Target, an anti-anti-sigma factor from Actinomycetes: MASVSEPPSTPFEVHRDRVDPHTVHLVGELDLATRDLLAAALSEAARPGHDLVVDCSQLDFIDASGISVLVHAAGMLGEGRLRLTSLRPGPAELIDLLDLPATVPNLCRDGSTR

Starting design, a 66-residue minibinder: NSPGYTPEELAALKEEIIRTTREAADELHRLLARYLESPEARERQRERIERLFRFQVAYAFRRVEQ

Computed backbone of the complex, before any changes:
């Protein structure tokens, strides 16, 4: 009974979008062990004054360490916005628990409201 | 059940989980605090972060106790 122990050895991935250089796609679990991969990808995709889209449709898990990377990235954008799209219920619950879009003015989540 | 931790090993692991989870929560609080002007707003956010901390410790404890 090792639902976690048999997955591929690299469960977290971040992919730059093929068309929009300011869009990234998250896959797997974002935590302390994997946060540096995300931080590097966001730093490369970010442009001050431009929106940065973070597609969370394949993001299974996020903890406080991962959320801190997102908040830090929003701080790098200045007038641009960091947009979280397609959050799954688990990560969405944590984002909503922290009231994150209301707290960080340039961080928002898309039309999956509640 | 699989072979597990001794009581002493489990206690040490839980203390480590608490320590590292607290460190992450404190970092997040520091990052968010700069967006909050009033002491009341900061205290409400601290309470939310404390709830996140408890949630994540409980999750991690469950994983090591199985």
């Amino acid at each position: 009974m090792a639902s976690v122990s048999e997955p591929p050895s690299t469960p977290f991935e971040v992919h730059r979008d093929r068309v929009d250089p300011h869009t990234v796609h998250l896959v797997g679990e974002l935590d302390l062990a994997t946060r540096d991969l995300l931080a590097a990808a966001l730093s490369e995709a970010a442009r001050p004054g431009h929106d940065l889209v973070v597609d969370c449709s394949q993001l299974d898990f996020i903890d406080a360490s991962g959320i801190s990377v997102l908040v830090h990235a929003a701080g790098m954008l200045g007038e641009g916005r960091l947009r979280l799209t397609s959050l799954r219920p688990g990560p969405a619950e944590l984002i909503d628990l922290l009231d994150l879009p209301a707290t960080v003015p340039n961080l928002c989540r898309d039309g999956s409201t509640r | 059940n699989s072979p597990g931790y001794t009581p002493e090993e489990l206690a040490a692991l839980k203390e480590e989980i608490i320590r590292t989870t607290r460190e992450a929560a404190d970092e997040l609080h520091r990052l968010l605090a700069r967006y909050l002007e009033s002491p009341e707003a900061r205290e409400r956010q601290r309470e939310r972060i404390e709830r996140l901390f408890r949630f994540q410790v409980a999750y991690a404890f469950r994983r090591v106790e199985q």

The site centred on a largely nonpolar helical surface of the target, including Ala64, Ile67, Val71, Leu94, Leu97, Leu98 and Leu100. Loops bearing Phe61 and several acidic residues bordered it. The binder lay against it with two helices and served as the first template, the best design so far, on which substitutions were made. All structures and binding effects here were computed, and would need confirming by experiment.

## Variant 1: Arg48Gln + Phe55Glu

Binder Arg48 formed a salt bridge with target Asp99 and lay against Leu98, while binder Phe55 covered target Leu94. The pair of substitutions was predicted to be tolerated, and the template stood. Gln48 hydrogen-bonded to the backbone of target Leu97, perhaps offsetting the lost bridge. Glu55 found no steady partner, and binder Gln45 lost its backbone hydrogen bond.

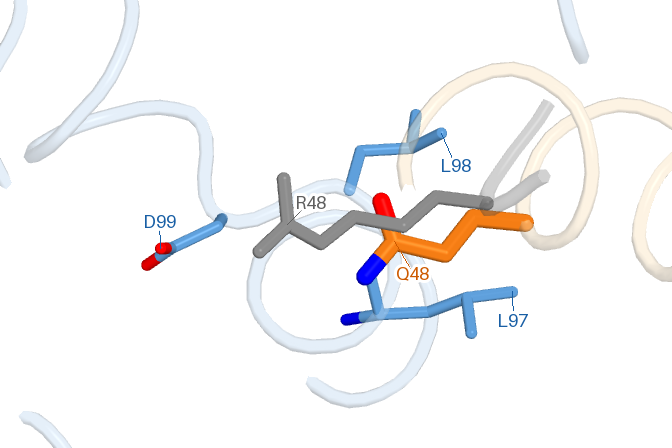
Arg48Gln near target Leu97, Leu98 and Asp99, with the old side chain gray, the new one orange and target residues blue. Here and below, any dashes link polar atoms that lie close in one sampled model; the text follows the consensus of the predictions, so the two can differ.

## Variant 2: Glu27Trp + Arg51Leu

In the template, Glu27 paired with target Arg35 and Arg51 rested on target Leu97. The variant underperformed in silico and was set aside. Trp27 lay against target Ser68, and Leu51 only grazed Leu97. A bulky ring may have suited this polar spot poorly, though neither substitution was tested alone.

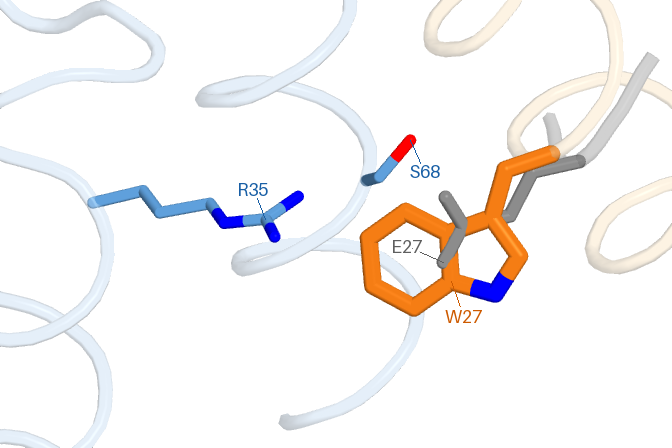
Glu27Trp with target Arg35 and Ser68.

## Variant 3: Leu28Lys + Gln56Lys

Binder Leu28 sat among target Ala64, Ile67 and Ser68. Binder Gln56 touched target Asp63 and hydrogen-bonded to the Ala64 backbone. The predicted loss was large, and the variant was dropped. It could not be placed reliably on the target. Burying charge in the middle of the interface was a plausible cause, since lysine is costly to strip of water, but either substitution could have been responsible.

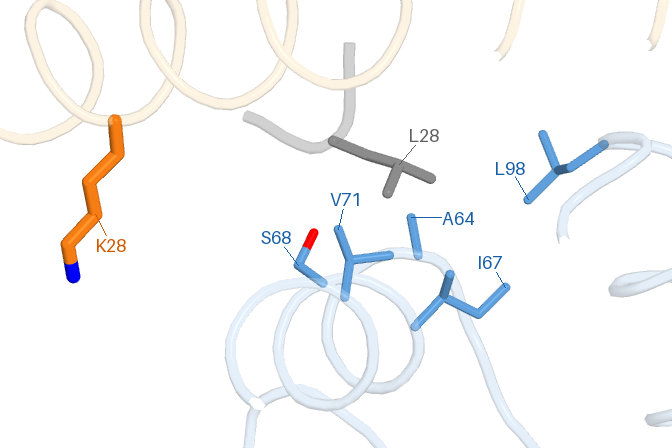
Leu28Lys, laid onto the earlier design's pose, with target Ala64, Ile67 and Ser68.

## Variant 4: Ala25Phe + Arg51Glu

Binder Ala25 only brushed target Ala64, and Arg51 leaned on target Leu97. The predicted effect was negative, so neither substitution was kept. Phe25 pressed against Ala64, while binder Leu52 lost that contact and Leu28 shifted from target Ser68 to Leu98. The ring may have crowded the central leucines, although Glu51 also lost hold of the target.

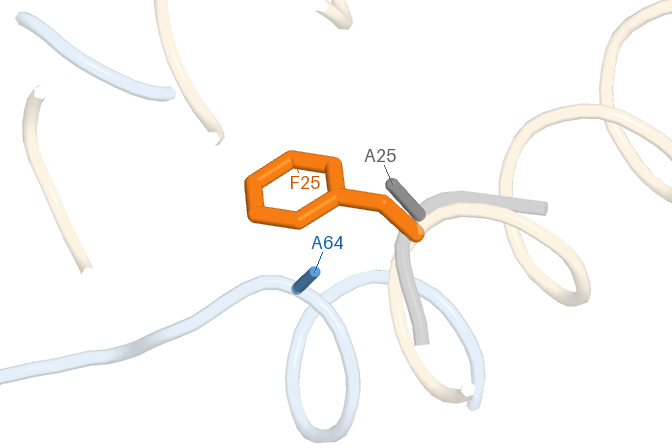
Ala25Phe beside target Ala64.

## Variant 5: Leu31Thr + Arg51Trp

Binder Leu31 lay over target Ser68, and Arg51 over target Leu97. The variant performed like the template in silico and did not replace it. Thr31 touched target Val71 instead, and Trp51 stayed on Leu97, suggesting that an aromatic ring could stand in for arginine's aliphatic stem.

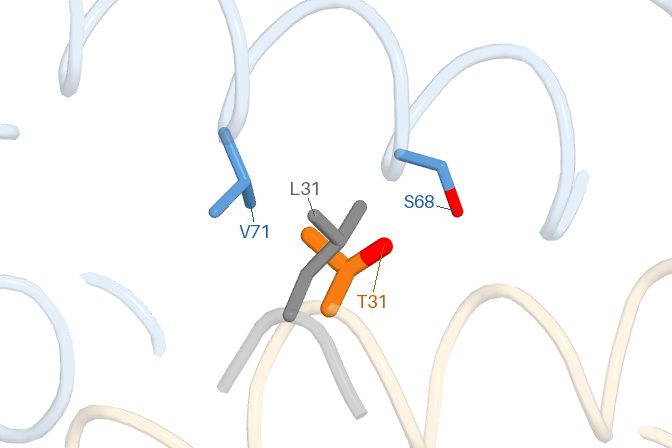
Leu31Thr with target Ser68 and Val71.

## Variant 6: Tyr35Gln + Phe55Lys

The ring of binder Tyr35 spanned target Thr103, Val104 and Pro105, and that of Phe55 met target Leu94. No clear gain or loss was predicted, leaving the template in place. Gln35 made only faint contact, but Lys55 kept Leu94 and added a salt bridge to target Glu93. The two effects may have cancelled.

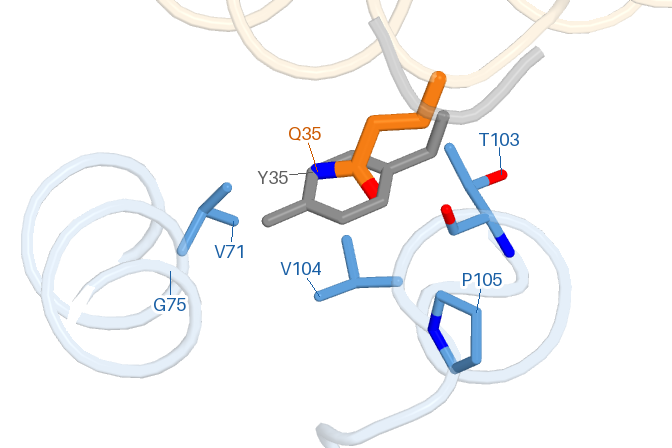
Tyr35Gln near target Thr103, Val104 and Pro105.

## Variant 7: Leu31Ile + Leu32Ile

Binder Leu31 contacted target Ser68, and its neighbour Leu32 reached target Val71, Leu100 and Thr103. The predicted effect was neutral, and the leucines stayed. Ile32 retained only Leu100, while Ile31 added Val71, so the branched isomers apparently shared out much the same nonpolar surface.

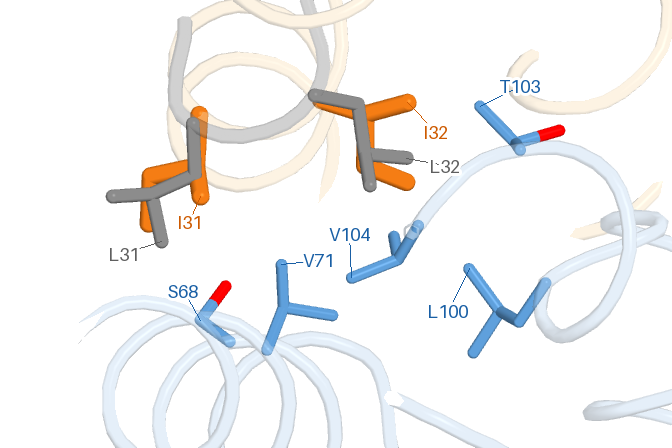
Leu31Ile and Leu32Ile with target Ser68, Val71, Leu100 and Thr103.

## Variant 8: Ala24Ser + Glu37Pro

Binder Ala24 skimmed target Ala64, Ser65 and Ser68, while Glu37, in the loop between the binder's helices, had no steady target partner. This variant outperformed the template in silico and replaced it. Ser24 settled against target Ser65, a small polar side chain meeting a polar surface. Pro37 made no steady contact but may have stiffened the loop. Their contributions could not be separated.

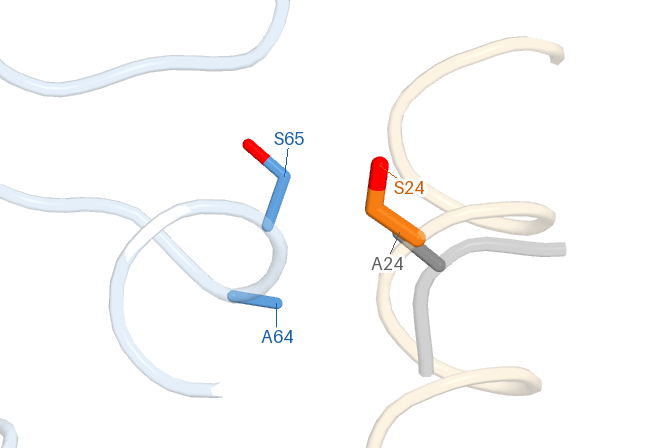
Ala24Ser beside target Ala64 and Ser65.

## Variant 9: Leu13Val + Glu27Lys

In the new template, Leu13 had no lasting target contact, and Glu27 bridged to target Arg35. The substitutions were predicted to be tolerated but were not adopted. Val13 remained off the interface, and Lys27 put a positive charge near Arg35. That even a charge reversal passed suggested that the bridge contributed little.

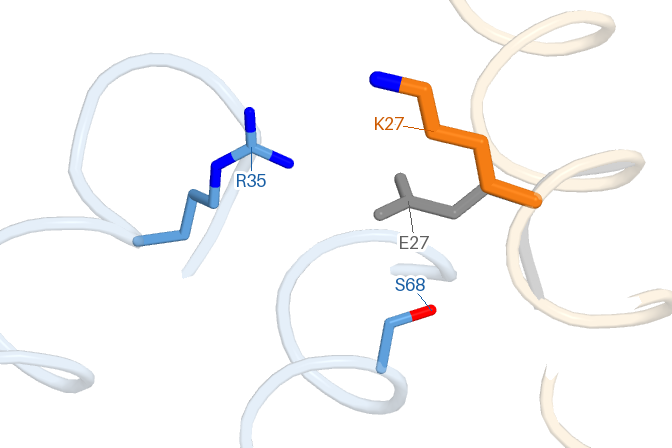
Glu27Lys with target Arg35 and Ser68.

## Variant 10: Glu16Asp + Ile49Met

Binder Glu16 did not engage the target, whereas Ile49 touched target Leu98. Predicted binding hardly moved, and the template was retained. Asp16 was equally uninvolved, and Met49 just grazed Leu98, possibly a small cost because binder Leu52 also covered that residue in the template.

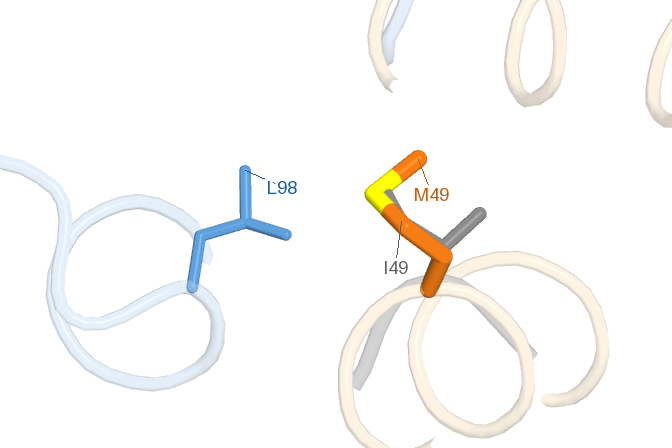
Ile49Met next to target Leu98.

## Variant 11: Glu27Asp + Arg51Leu

The binder positions facing target Arg35 and Leu97, Glu27 and Arg51, changed together again. In silico the result matched the template, which stayed. The shorter Asp27 lost the salt bridge, and Leu51 rested on Leu97. Since Arg51Leu was tolerated here, Trp27 became the likelier cause of variant 2's predicted loss, although the templates differed.

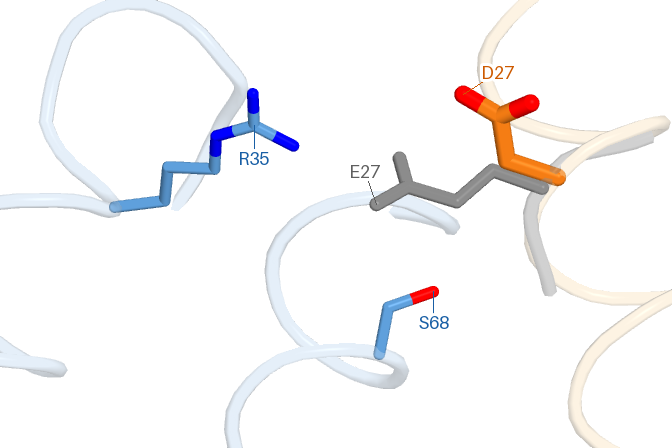
Glu27Asp with target Arg35 and Ser68.

## Variant 12: Leu32Ala + Tyr35Phe

Binder Leu32 contacted target Val71, Leu100 and Thr103, next to Tyr35 on target Thr103, Val104 and Pro105. The predicted effect was negligible, and neither substitution went forward. Ala32 nearly withdrew from the surface, but Phe35 reached target Val71 and Gly75 while keeping Val104 and Pro105. The ring may have made up for the missing leucine.

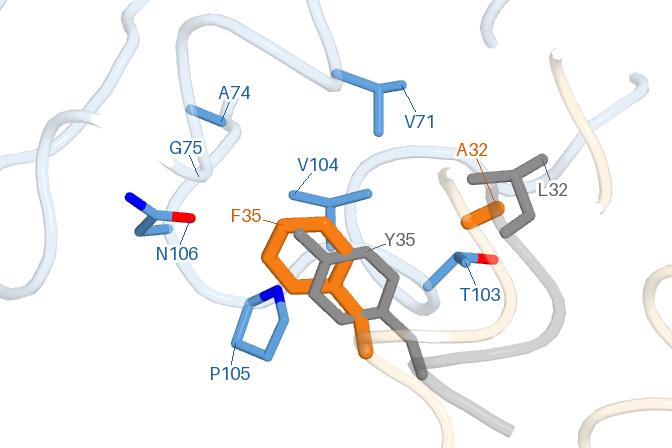
Leu32Ala and Tyr35Phe with target Val71, Gly75, Thr103, Val104 and Pro105.

## Variant 13: Ala25Leu + Leu32Phe

Binder Ala25 lay at the fringe of target Ala64, and Leu32 against target Val71, Leu100 and Thr103. Enlarging both was predicted to be damaging, and the template held. Phe32 traded Val71 for target Val104. Leu25 contacted Ala64, and binder Leu52 lost it, as in variant 4, while Ile49 left target Leu98. The repetition pointed to crowding at position 25, without clearing Phe32.

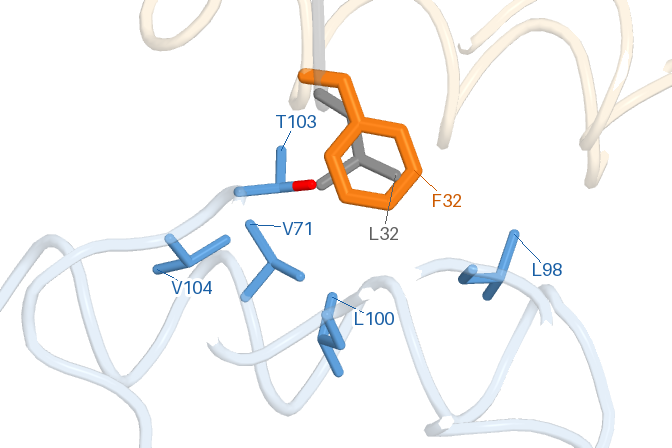
Leu32Phe among target Val71, Leu100, Thr103 and Val104.

## Variant 14: Gln56Asn + Tyr59His

Binder Gln56 met target Asp63 and hydrogen-bonded to the Ala64 backbone, while Tyr59 lay on target Phe61. The pair gave a predicted gain and became the template. Asn56 preserved both interactions with a shorter side chain. His59 kept Phe61 and hydrogen-bonded to target Glu29, and binder Arg63 gained a salt bridge to target Asp31. Together, the smaller residues probably let this end of the helix fit the acidic loops more closely.

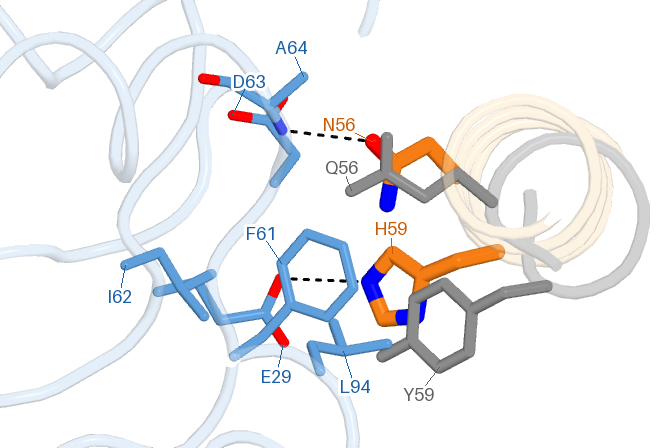
Gln56Asn and Tyr59His with target Glu29, Phe61, Asp63 and Ala64.

## Variant 15: Leu31Thr + Leu32Met

Binder Leu31 now touched target Ser68, Val71 and His72, and Leu32 touched target Val71 and Leu100. The variant was level with the template in silico and was not kept. Thr31 held only Val71, Met32 lay on Leu100 and Thr103, and binder Leu28 reached target Leu98. This patch again seemed to accept several packing arrangements.

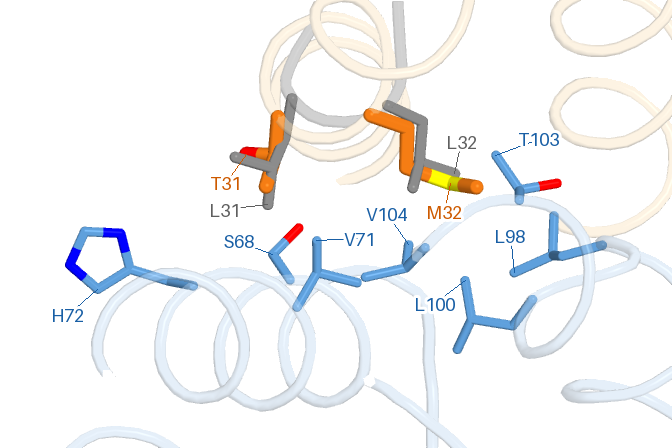
Leu31Thr and Leu32Met with target Ser68, Val71, His72, Leu100 and Thr103.

## Variant 16: Phe55Ile + Arg63Lys

In the template, Phe55 spanned target Phe61 and Leu94, and Arg63 paired with target Glu29 and Asp31. Both substitutions together were predicted to be tolerated, without displacing the template. Ile55 kept Leu94, Lys63 kept Glu29, and binder Thr20 gained contact with target Leu32. Conserving nonpolar character and positive charge apparently sufficed.

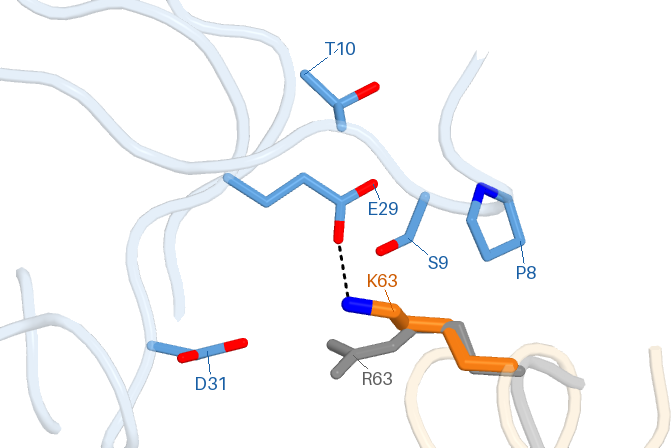
Arg63Lys near target Glu29 and Asp31.

## Variant 17: Tyr5Arg + Asn56Phe

Binder Tyr5 brushed target Ser5, Glu6 and Pro7, while Asn56 touched target Asp63 and hydrogen-bonded to the Ala64 backbone. A predicted loss followed, and the variant was discarded. Arg5 had no steady partner. Phe56 contacted target Phe61, Asp63, Ala64 and Leu94 but could not form the hydrogen bond, and binder Arg51, Leu52 and His59 each lost an interaction. The ring probably disturbed the helix's seating, though it was not tested alone.

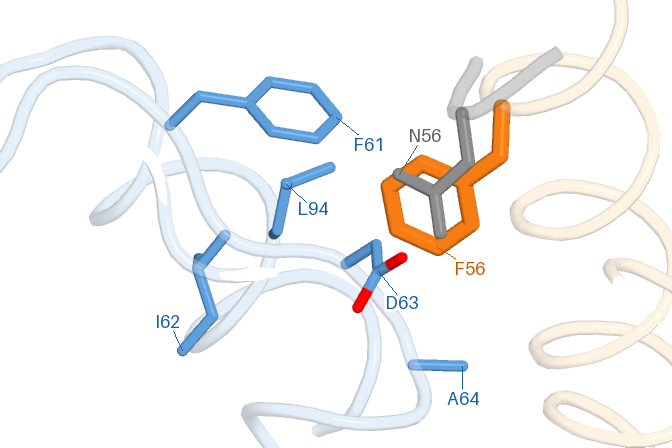
Asn56Phe among target Phe61, Asp63, Ala64 and Leu94.

## The resulting design

Variant 14 was the best overall. It carried Ala24Ser + Glu37Pro + Gln56Asn + Tyr59His and outperformed the starting design in silico, with a confidently predicted interface.

Its sequence: NSPGYTPEELAALKEEIIRTTRESADELHRLLARYLPSPEARERQRERIERLFRFNVAHAFRRVEQ

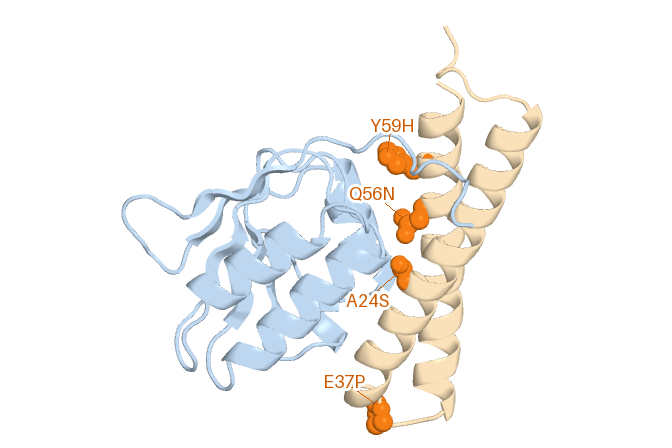
The final complex, with the target pale blue, the binder pale orange and side chains that differ from the start as orange spheres.

The predictions favored a nonpolar centre, with binder Leu28 on target Ala64 and Ile67, and binder Leu52 on target Ala64, Leu94 and Leu98, although Leu52 was never varied. Around it they favored compact polar residues: binder Ser24 against target Ser65, an amide at 56 bonded to the target Ala64 backbone, and His59 between target Phe61 and Glu29. A positive side chain at binder position 63 complemented the acidic loop, and Pro37 accompanied a predicted gain without engaging the target.

Binder positions 31, 32, 35, 48, 51 and 55 added contacts but accepted varied side chains, and the salt bridges to target Arg35 and Asp99 appeared dispensable. With the caveat that all substitutions came in pairs, the predictions argued against bulk at binder position 25, tryptophan at 27, phenylalanine at 56 and possibly 32, and above all lysines at 28 and 56 together.